Interface mutations in a nanobody designed against archaeal ribosomal protein eS17

The target was the archaeal small ribosomal subunit protein eS17, or a domain of it: MGTVRERAIKRVAYKLVKQYPDLWTEDFEHNKMILSQIAEIKSKVYRNRIAGYITRLKVRERQGTLV

The starting binder was a 126-residue nanobody (VHH): QVQLVESGGGLVQAGDSLRLSCAASGRTSGILNLGWFRQALGKEREFVAVIDLVKQSTYYTDSVKGRFTISRDNAKNTVYLQMNSLKPEDTAVYYCARSLKLIKSLTGLDSLMDYWGQGTQVTVSS

Folding the sequences together gives this model.
Amino acid sequence: MGTVRERAIKRVAYKLVKQYPDLWTEDFEHNKMILSQIAEIKSKVYRNRIAGYITRLKVRERQGTLV
Amino acid sequence: QVQLVESGGGLVQAGDSLRLSCAASGRTSGILNLGWFRQALGKEREFVAVIDLVKQSTYYTDSVKGRFTISRDNAKNTVYLQMNSLKPEDTAVYYCARSLKLIKSLTGLDSLMDYWGQGTQVTVSS
């Protein structure tokens, strides 16, 4: 269903949320800044996609507690 | 909004141990560091211990190294300060604090903090 690269992005994002449970928020720009501090990712596009998925995970986490 | 509530302070004898707790409620995400500070009567508030969550490292002011340990329980969103071998010089109001900002230097850590507890008194008699 997804590309190999899309699966890798999700896997990295999930790992980072588990490894650093306190750092991430629902704010994409915050998550992008944090990701830059803890990981060296040369591809700006790849970094932004990881940060985007982290943001979605945090939004889903809040919505899950409301369900 | 974050509410921080300290507990565990009191009057003890020199050489005793105390464990301070800091329970947080409200916002629990985007926290980049957690710490304990203290203010003795007539002195400036000073950093005691801090956890840098980005670097995953722990720092202590020199006067408490080897005696105090900062720790946390992620499940309870609680930070602890274990204080062993207490001295009269440790007498102060102890505050927990949290920050949304990166630590760049151990200088001026108290101005880096975004949220503060109300404080708990620790008094160490000789």
């Amino acid at each position: 269903m997804g590309t190999v690269r899309e699966r890798a992005i999700k896997r990295v994002a999930y790992k980072l949320v588990k490894q650093y449970p306190d750092l991430w928020t629902e704010d994409f720009e915050h998550n992008k800044m944090i990701l830059s501090q803890i990981a060296e990712i040369k591809s700006k596009v790849y970094r932004n996609r990881i940060a985007g998925y982290i943001t979605r995970l945090k939004v889903r986490e809040r919505q899950g507690t409301l369900v | 909004q974050v509410q921080l509530v300290e507990s565990g302070g009191g009057l003890v004898q020199a050489g005793d141990s105390l464990r301070l707790s800091c329970a947080a409620s409200g916002r629990t995400s985007g926290i980049l560091n957690l710490g304990w500070f203290r203010q003795a009567l007539g002195k400036e508030r000073e950093f005691v211990a801090v956890i840098d969550l980005v670097k995953q490292s722990t720092y202590y002011t020199d006067s408490v190294k080897g005696r105090f340990t900062i720790s946390r329980d992620n499940a309870k969103n609680t930070v602890y300060l274990q204080m062993n071998s207490l001295k009269p010089e440790d007498t102060a109001v102890y505050y927990c604090a949290r920050s949304l900002k990166l630590i760049k230097s151990l200088t001026g850590l108290d101005s880096l903090m975004d949220y503060w507890g109300q404080g708990t008194q620790v008094t160490v008699s000789s």

The site comprised a target loop, Y20 to T25, and neighbouring helical residues. Target D22 was central, forming backbone hydrogen bonds with binder G30 and I31 in CDR1 and a salt bridge with framework R72. Binder CDR2 rested against the same loop, while L32 and L102 met target I34 and Q37, respectively. Numbering is sequential along each chain and follows no antibody scheme.

All structures and binding changes came from computational modelling, and none was measured. Each trial mutated the best design so far, termed the template, and was compared with it.

Trial 1. R27N replaced a CDR1 arginine that grazed target T25, and L53V shortened a CDR2 leucine lying against target D22. Predicted affinity was much lower, and the template was kept. The variant could not be placed reliably on the target. Valine may have been too short to cover D22, but its effect was not separated from that of R27N.

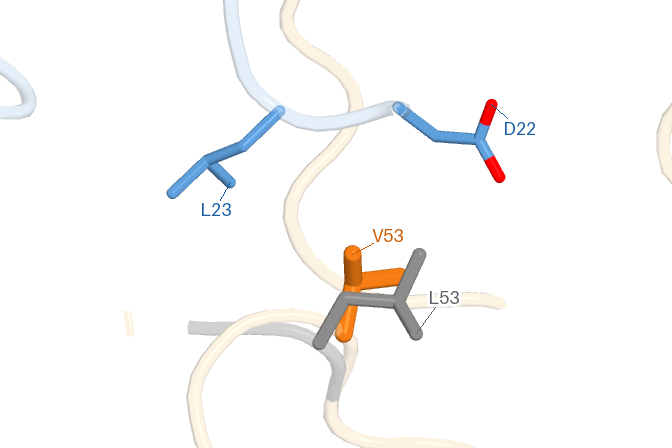
Binder mutation L53V near target D22 and L23, with the old side chain in gray, the new one in orange and target residues in blue. These views use one predicted model apiece and draw its polar contacts as dashes; the text counts only contacts that most of the models share.

Trial 2. S29Y enlarged a CDR1 serine in light contact with target D22, W24, T25 and K58, while G108N changed a CDR3 glycine with no consistent target contact. The pair was predicted to be deleterious and was dropped. No dependable binding geometry emerged. Tyrosine may have crowded the target loop, or losing glycine may have altered the shape of CDR3.

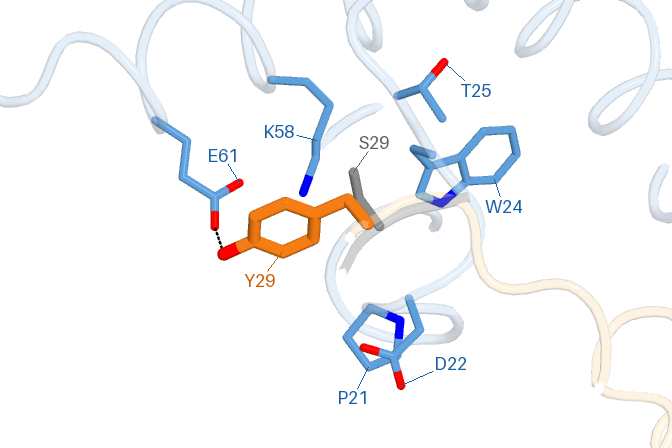
Binder mutation S29Y with target P21, D22, W24, T25, K58 and E61.

Trial 3. G30F added an aromatic ring to the CDR1 residue whose backbone hydrogen-bonded to that of target D22. The variant was expected to be a much weaker binder and was discarded. Its placement was uncertain. Such a close backbone approach probably left little room for a side chain, or required a conformation that glycine adopts most easily.

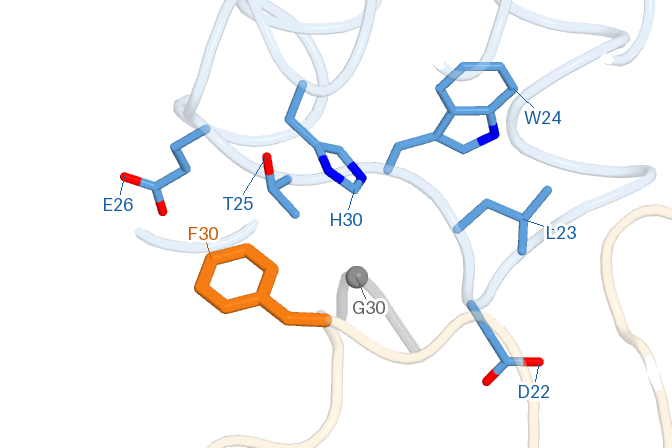
Binder mutation G30F, laid onto the template's pose, with target D22 to E26 and H30.

Trial 4. I31F and L32W in CDR1 were combined with L102I in CDR3. I31 had shared a backbone hydrogen bond with target D22, L32 had rested on target I34, and L102 on target Q37. Predicted affinity was lower, so the template stood. The complex was poorly defined. Two adjacent aromatic rings may have been hard to accommodate, although no single mutation could be blamed.

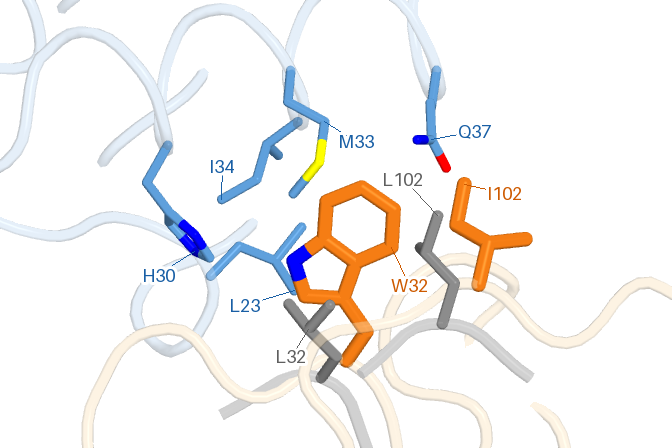
Binder mutations L32W and L102I with target L23, H30, M33, I34 and Q37.

Trial 5. R27L removed the charge from the CDR1 residue that brushed target T25, and L112N replaced a CDR3 leucine with no persistent target contact. The combination was predicted to be beneficial and became the template. Neither new residue engaged the target consistently, so their contacts did not explain the gain.

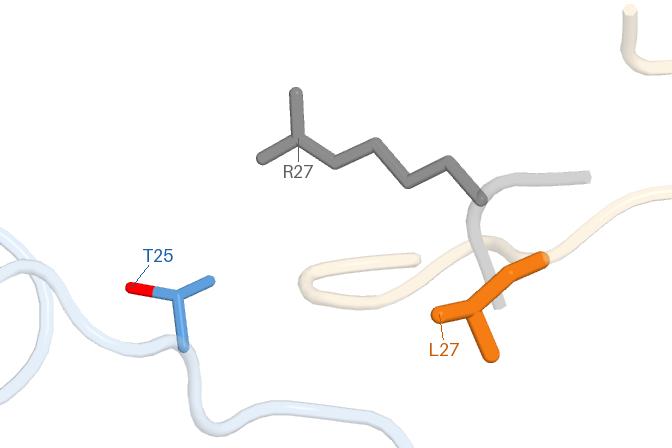
Binder mutation R27L with target T25.

Trial 6. S29E and I31Y changed two CDR1 residues: S29 had lightly touched target D22, W24 and T25, and I31 had hydrogen-bonded to the D22 backbone. This variant was expected to be a weaker binder and was not kept. E29 formed a salt bridge with target K58, and the backbone of binder G30 gained a hydrogen bond to target H30. Y31, however, lost the backbone bond and only skimmed target D22 and L23, which may have outweighed those gains in this template.

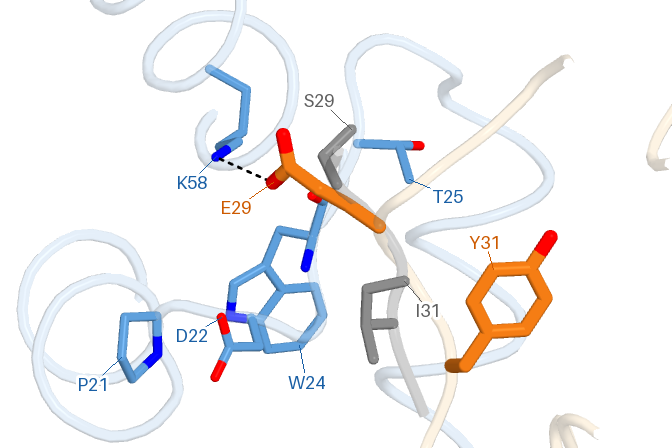
Binder mutations S29E and I31Y with target P21, D22, W24, T25 and K58.

Trial 7. L32V, V54F and L102D altered one residue in each CDR. L32 had lain against target L23 and I34, V54 against L23, and L102 loosely beside M33 and Q37. Predicted affinity was far lower, and the mutations were dropped. No reliable arrangement was obtained. Shrinking one side chain, enlarging another and charging a third plausibly spoiled the fit to this largely nonpolar patch.

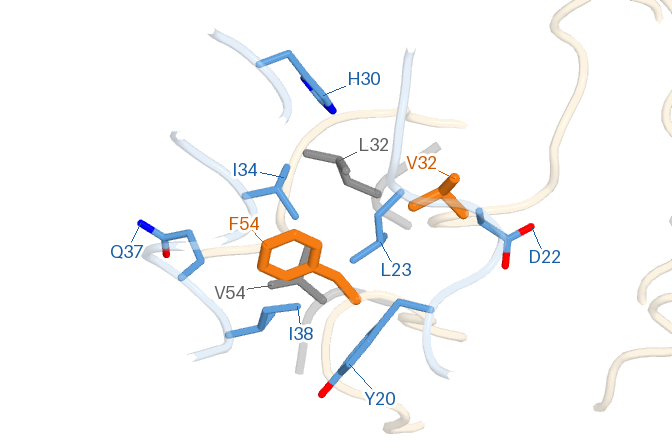
Binder mutations V54F and L32V, laid onto the template's pose, with target residues including L23, I34 and I38.

Trial 8. G30Y replaced the glycine bonded to the backbone of target D22, and Q56F replaced a CDR2 glutamine resting on target Y20. Together they were predicted to be strongly deleterious, leaving the template unchanged. The new contacts could not be established. As with G30F, a ring at binder position 30 was the likely obstacle, and the effect of Q56F remained unknown.

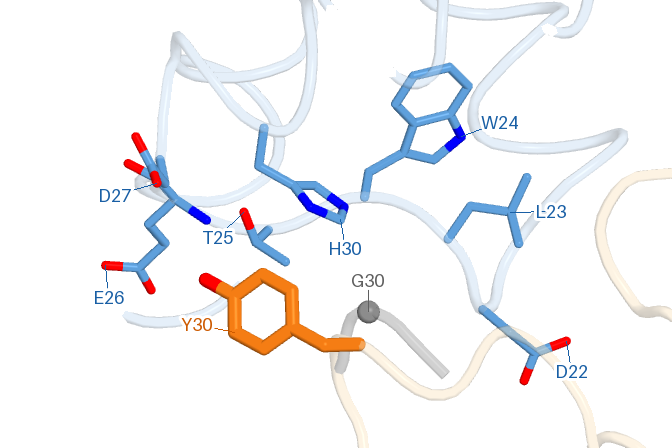
Binder mutation G30Y, superimposed on the template's pose, with target D22 to D27 and H30.

Trial 9. S29K, G30S and L32Y all lay in CDR1. S29 had grazed the target loop, G30 had bonded to the backbone of target D22, and L32 had covered target L23 and I34. A much weaker binder was expected, and the variant was set aside. Its position on the target was unresolved. Lysine may have been repelled by target K58, and either of the other mutations could have crowded the interface.

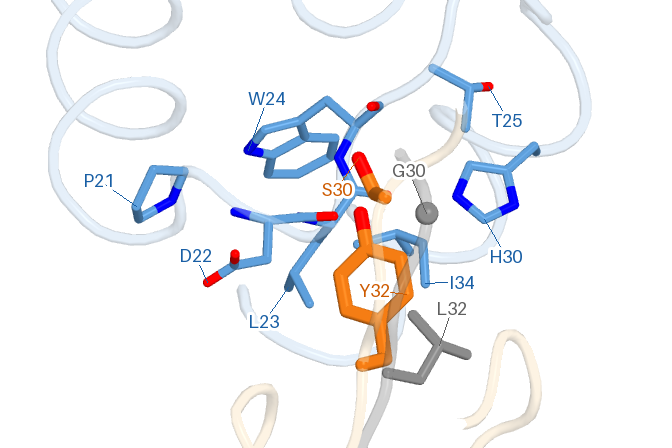
Binder mutations L32Y and G30S, laid onto the template's pose, with target P21 to T25, H30 and I34.

Trial 10. I31Y alone changed the CDR1 isoleucine whose backbone paired with that of target D22. Predicted affinity was much lower, and the template was retained. Y31 leaned against D22 without the hydrogen bond, and binder L53 lost its own contact with D22. In this template, the larger side chain apparently disturbed the backbone pairing. The milder loss in trial 6 suggested that S29E had partly compensated.

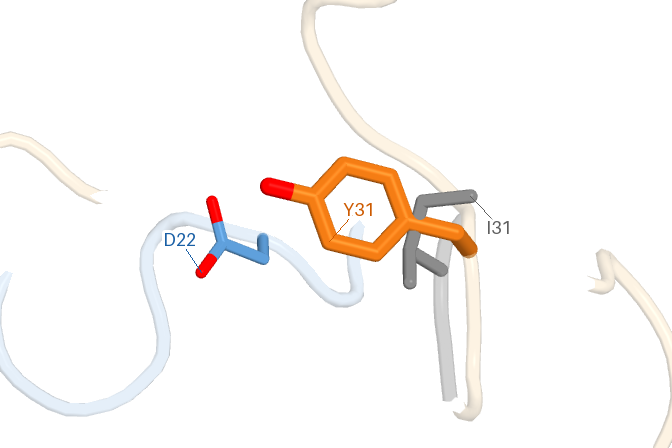
Binder mutation I31Y with target D22.

Trial 11. S29Y and I31T in CDR1 accompanied T107R in CDR3. S29 had brushed the target loop, I31 had bonded to the backbone of target D22, and T107 had lacked a regular target partner. The set was predicted to be highly deleterious and was rejected. No trustworthy complex was available to explain why. S29Y had also featured in the loss in trial 2, but was not isolated in either trial.

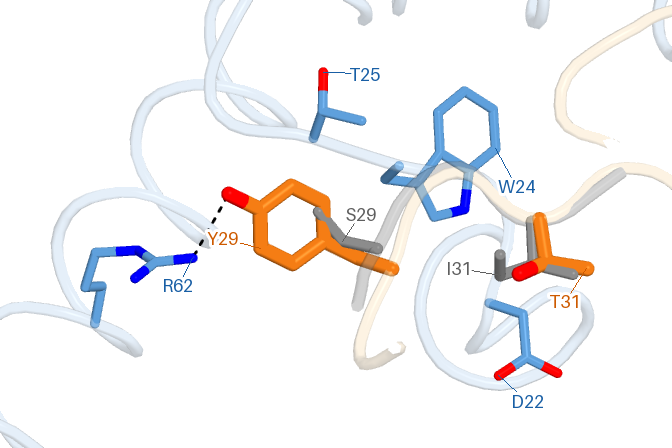
Binder mutations S29Y and I31T with target D22, W24, T25 and R62.

Trial 12. G30T put a branched side chain on the residue hydrogen-bonded to target D22, and L102I reshaped a CDR3 leucine in marginal contact with target M33 and Q37. The variant was expected to be a far weaker binder and was not carried forward. Its binding geometry was uncertain. Threonine restricts the backbone as well as adding bulk, so the result was consistent with a need for glycine.

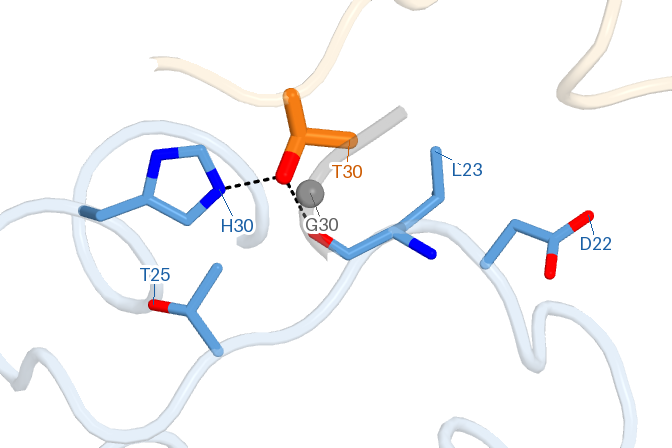
Binder mutation G30T with target D22, L23, T25 and H30.

Trial 13. G30L and L53R changed two partners of target D22, the first bonded to its backbone and the second lying against it. Predicted affinity was far lower, and the template stayed. The nanobody could not be positioned with confidence. Arginine can in principle pair with aspartate, but any such benefit was probably overwhelmed by the loss of glycine.

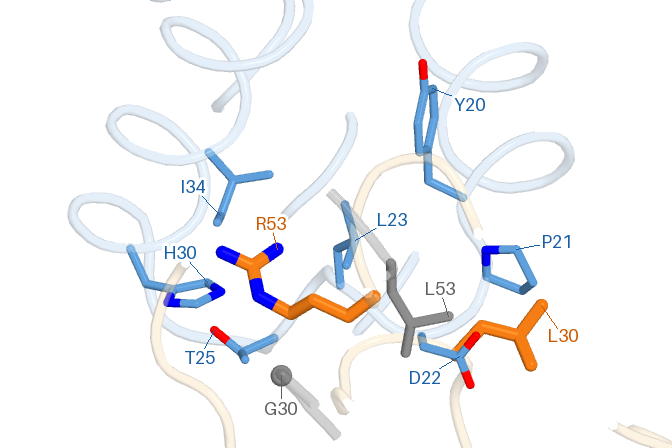
Binder mutations L53R and G30L, superimposed on the template's pose, with target residues including D22, L23 and H30.

Trial 14. L27Q and I31Y in CDR1 were combined with T107D in CDR3. Of the old residues, only I31 had held the target consistently, through its backbone bond to D22. The variant was expected to be a stronger binder and became the template. Q27 grazed target T25, Y31 lightly touched target D22 and L23, and D107 had no lasting contact. Elsewhere, the binder G30 backbone gained a hydrogen bond to target H30, binder V54 moved from target L23 to I38, and binder L100 settled against target M33. Binder L53 and Q56 no longer rested on target D22 and Y20. Since I31Y alone had been predicted to be strongly deleterious, one or both companion mutations probably allowed this shift toward the helical surface.

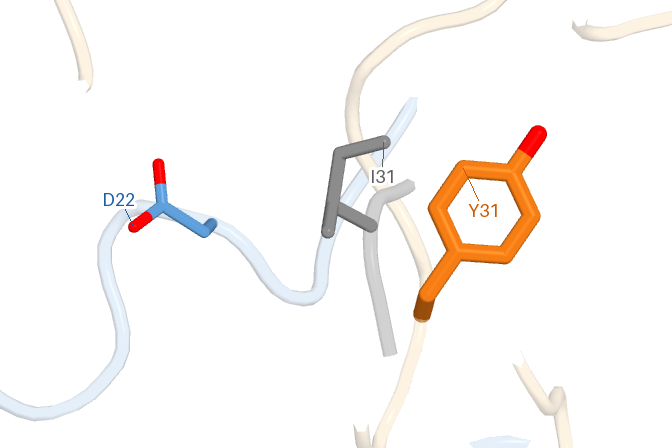
Binder mutation I31Y beside target D22.

Trial 15. S29E replaced the CDR1 serine, which in this template hydrogen-bonded to the backbone of target W24. Predicted affinity was higher, and the mutation joined the template. E29 formed a salt bridge with target K58, although it also lay near the similarly charged target E61. Binder L53 regained its contact with target D22, and framework K76 lay against D22 and formed a salt bridge with it. These gains probably outweighed the repulsion and the lost serine bond.

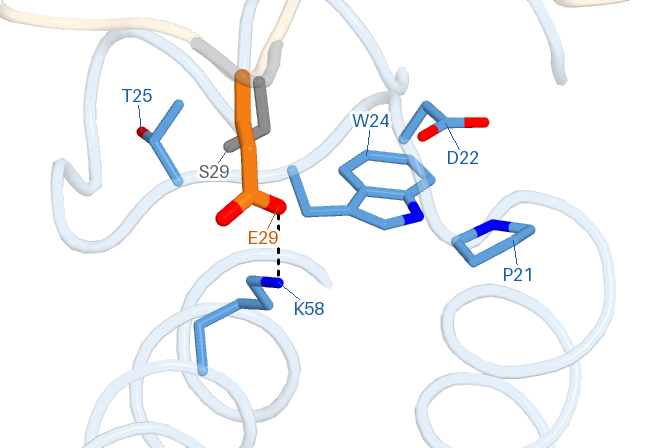
Binder mutation S29E with target P21, D22, W24, T25 and K58.

Trial 16. Q27W placed a large aromatic side chain at the CDR1 position that skimmed target T25. It was predicted to be strongly deleterious and was not adopted. W27 lay against target T25 and D27, while binder K76 lost its close packing with target D22. The ring may have shielded polar residues from water or nudged the binder out of position, so that added contact brought no benefit.

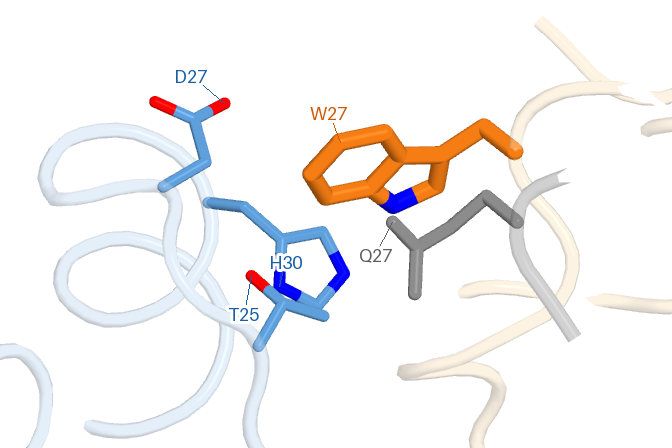
Binder mutation Q27W with target T25, D27 and H30.

The best design came from trial 15 and was expected to be a much stronger binder than the start, with a moderately confident predicted interface. It carried R27Q, S29E, I31Y, T107D and L112N: QVQLVESGGGLVQAGDSLRLSCAASGQTEGYLNLGWFRQALGKEREFVAVIDLVKQSTYYTDSVKGRFTISRDNAKNTVYLQMNSLKPEDTAVYYCARSLKLIKSLDGLDSNMDYWGQGTQVTVSS

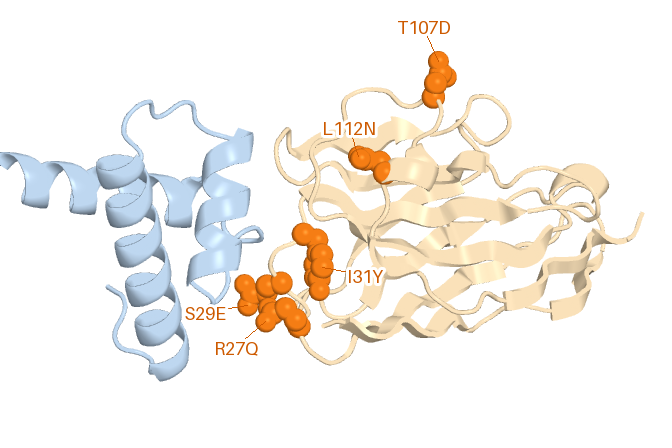
The final complex, with the target in pale blue, the binder in pale orange and side chains that differ from the start as orange spheres.

Overall, the predictions favored a binder that surrounded target D22, with a backbone hydrogen bond from G30, packing from L53 and positive charges from R72 and K76. Glycine at binder position 30 was the clearest preference: every variant that replaced it had much lower predicted affinity, although only G30F was tested alone. Glutamate at position 29, within reach of target K58, was the only mutation predicted to be beneficial on its own.

The favored interface also matched aliphatic binder residues to nonpolar target residues: L32 to L23 and I34, V54 to I38, and L100 to M33. The backbones of binder L100 and L102 hydrogen-bonded to target Q37, and binder Q56 bonded to the backbone of target Q19. Tyrosine at binder position 31 was favored only alongside Q27 and D107. The predictions argued against tryptophan at position 27, against a side chain at position 30 and, less certainly because they were tested only in combinations, against tyrosine or lysine at 29 and replacements for L32, L53 and L102.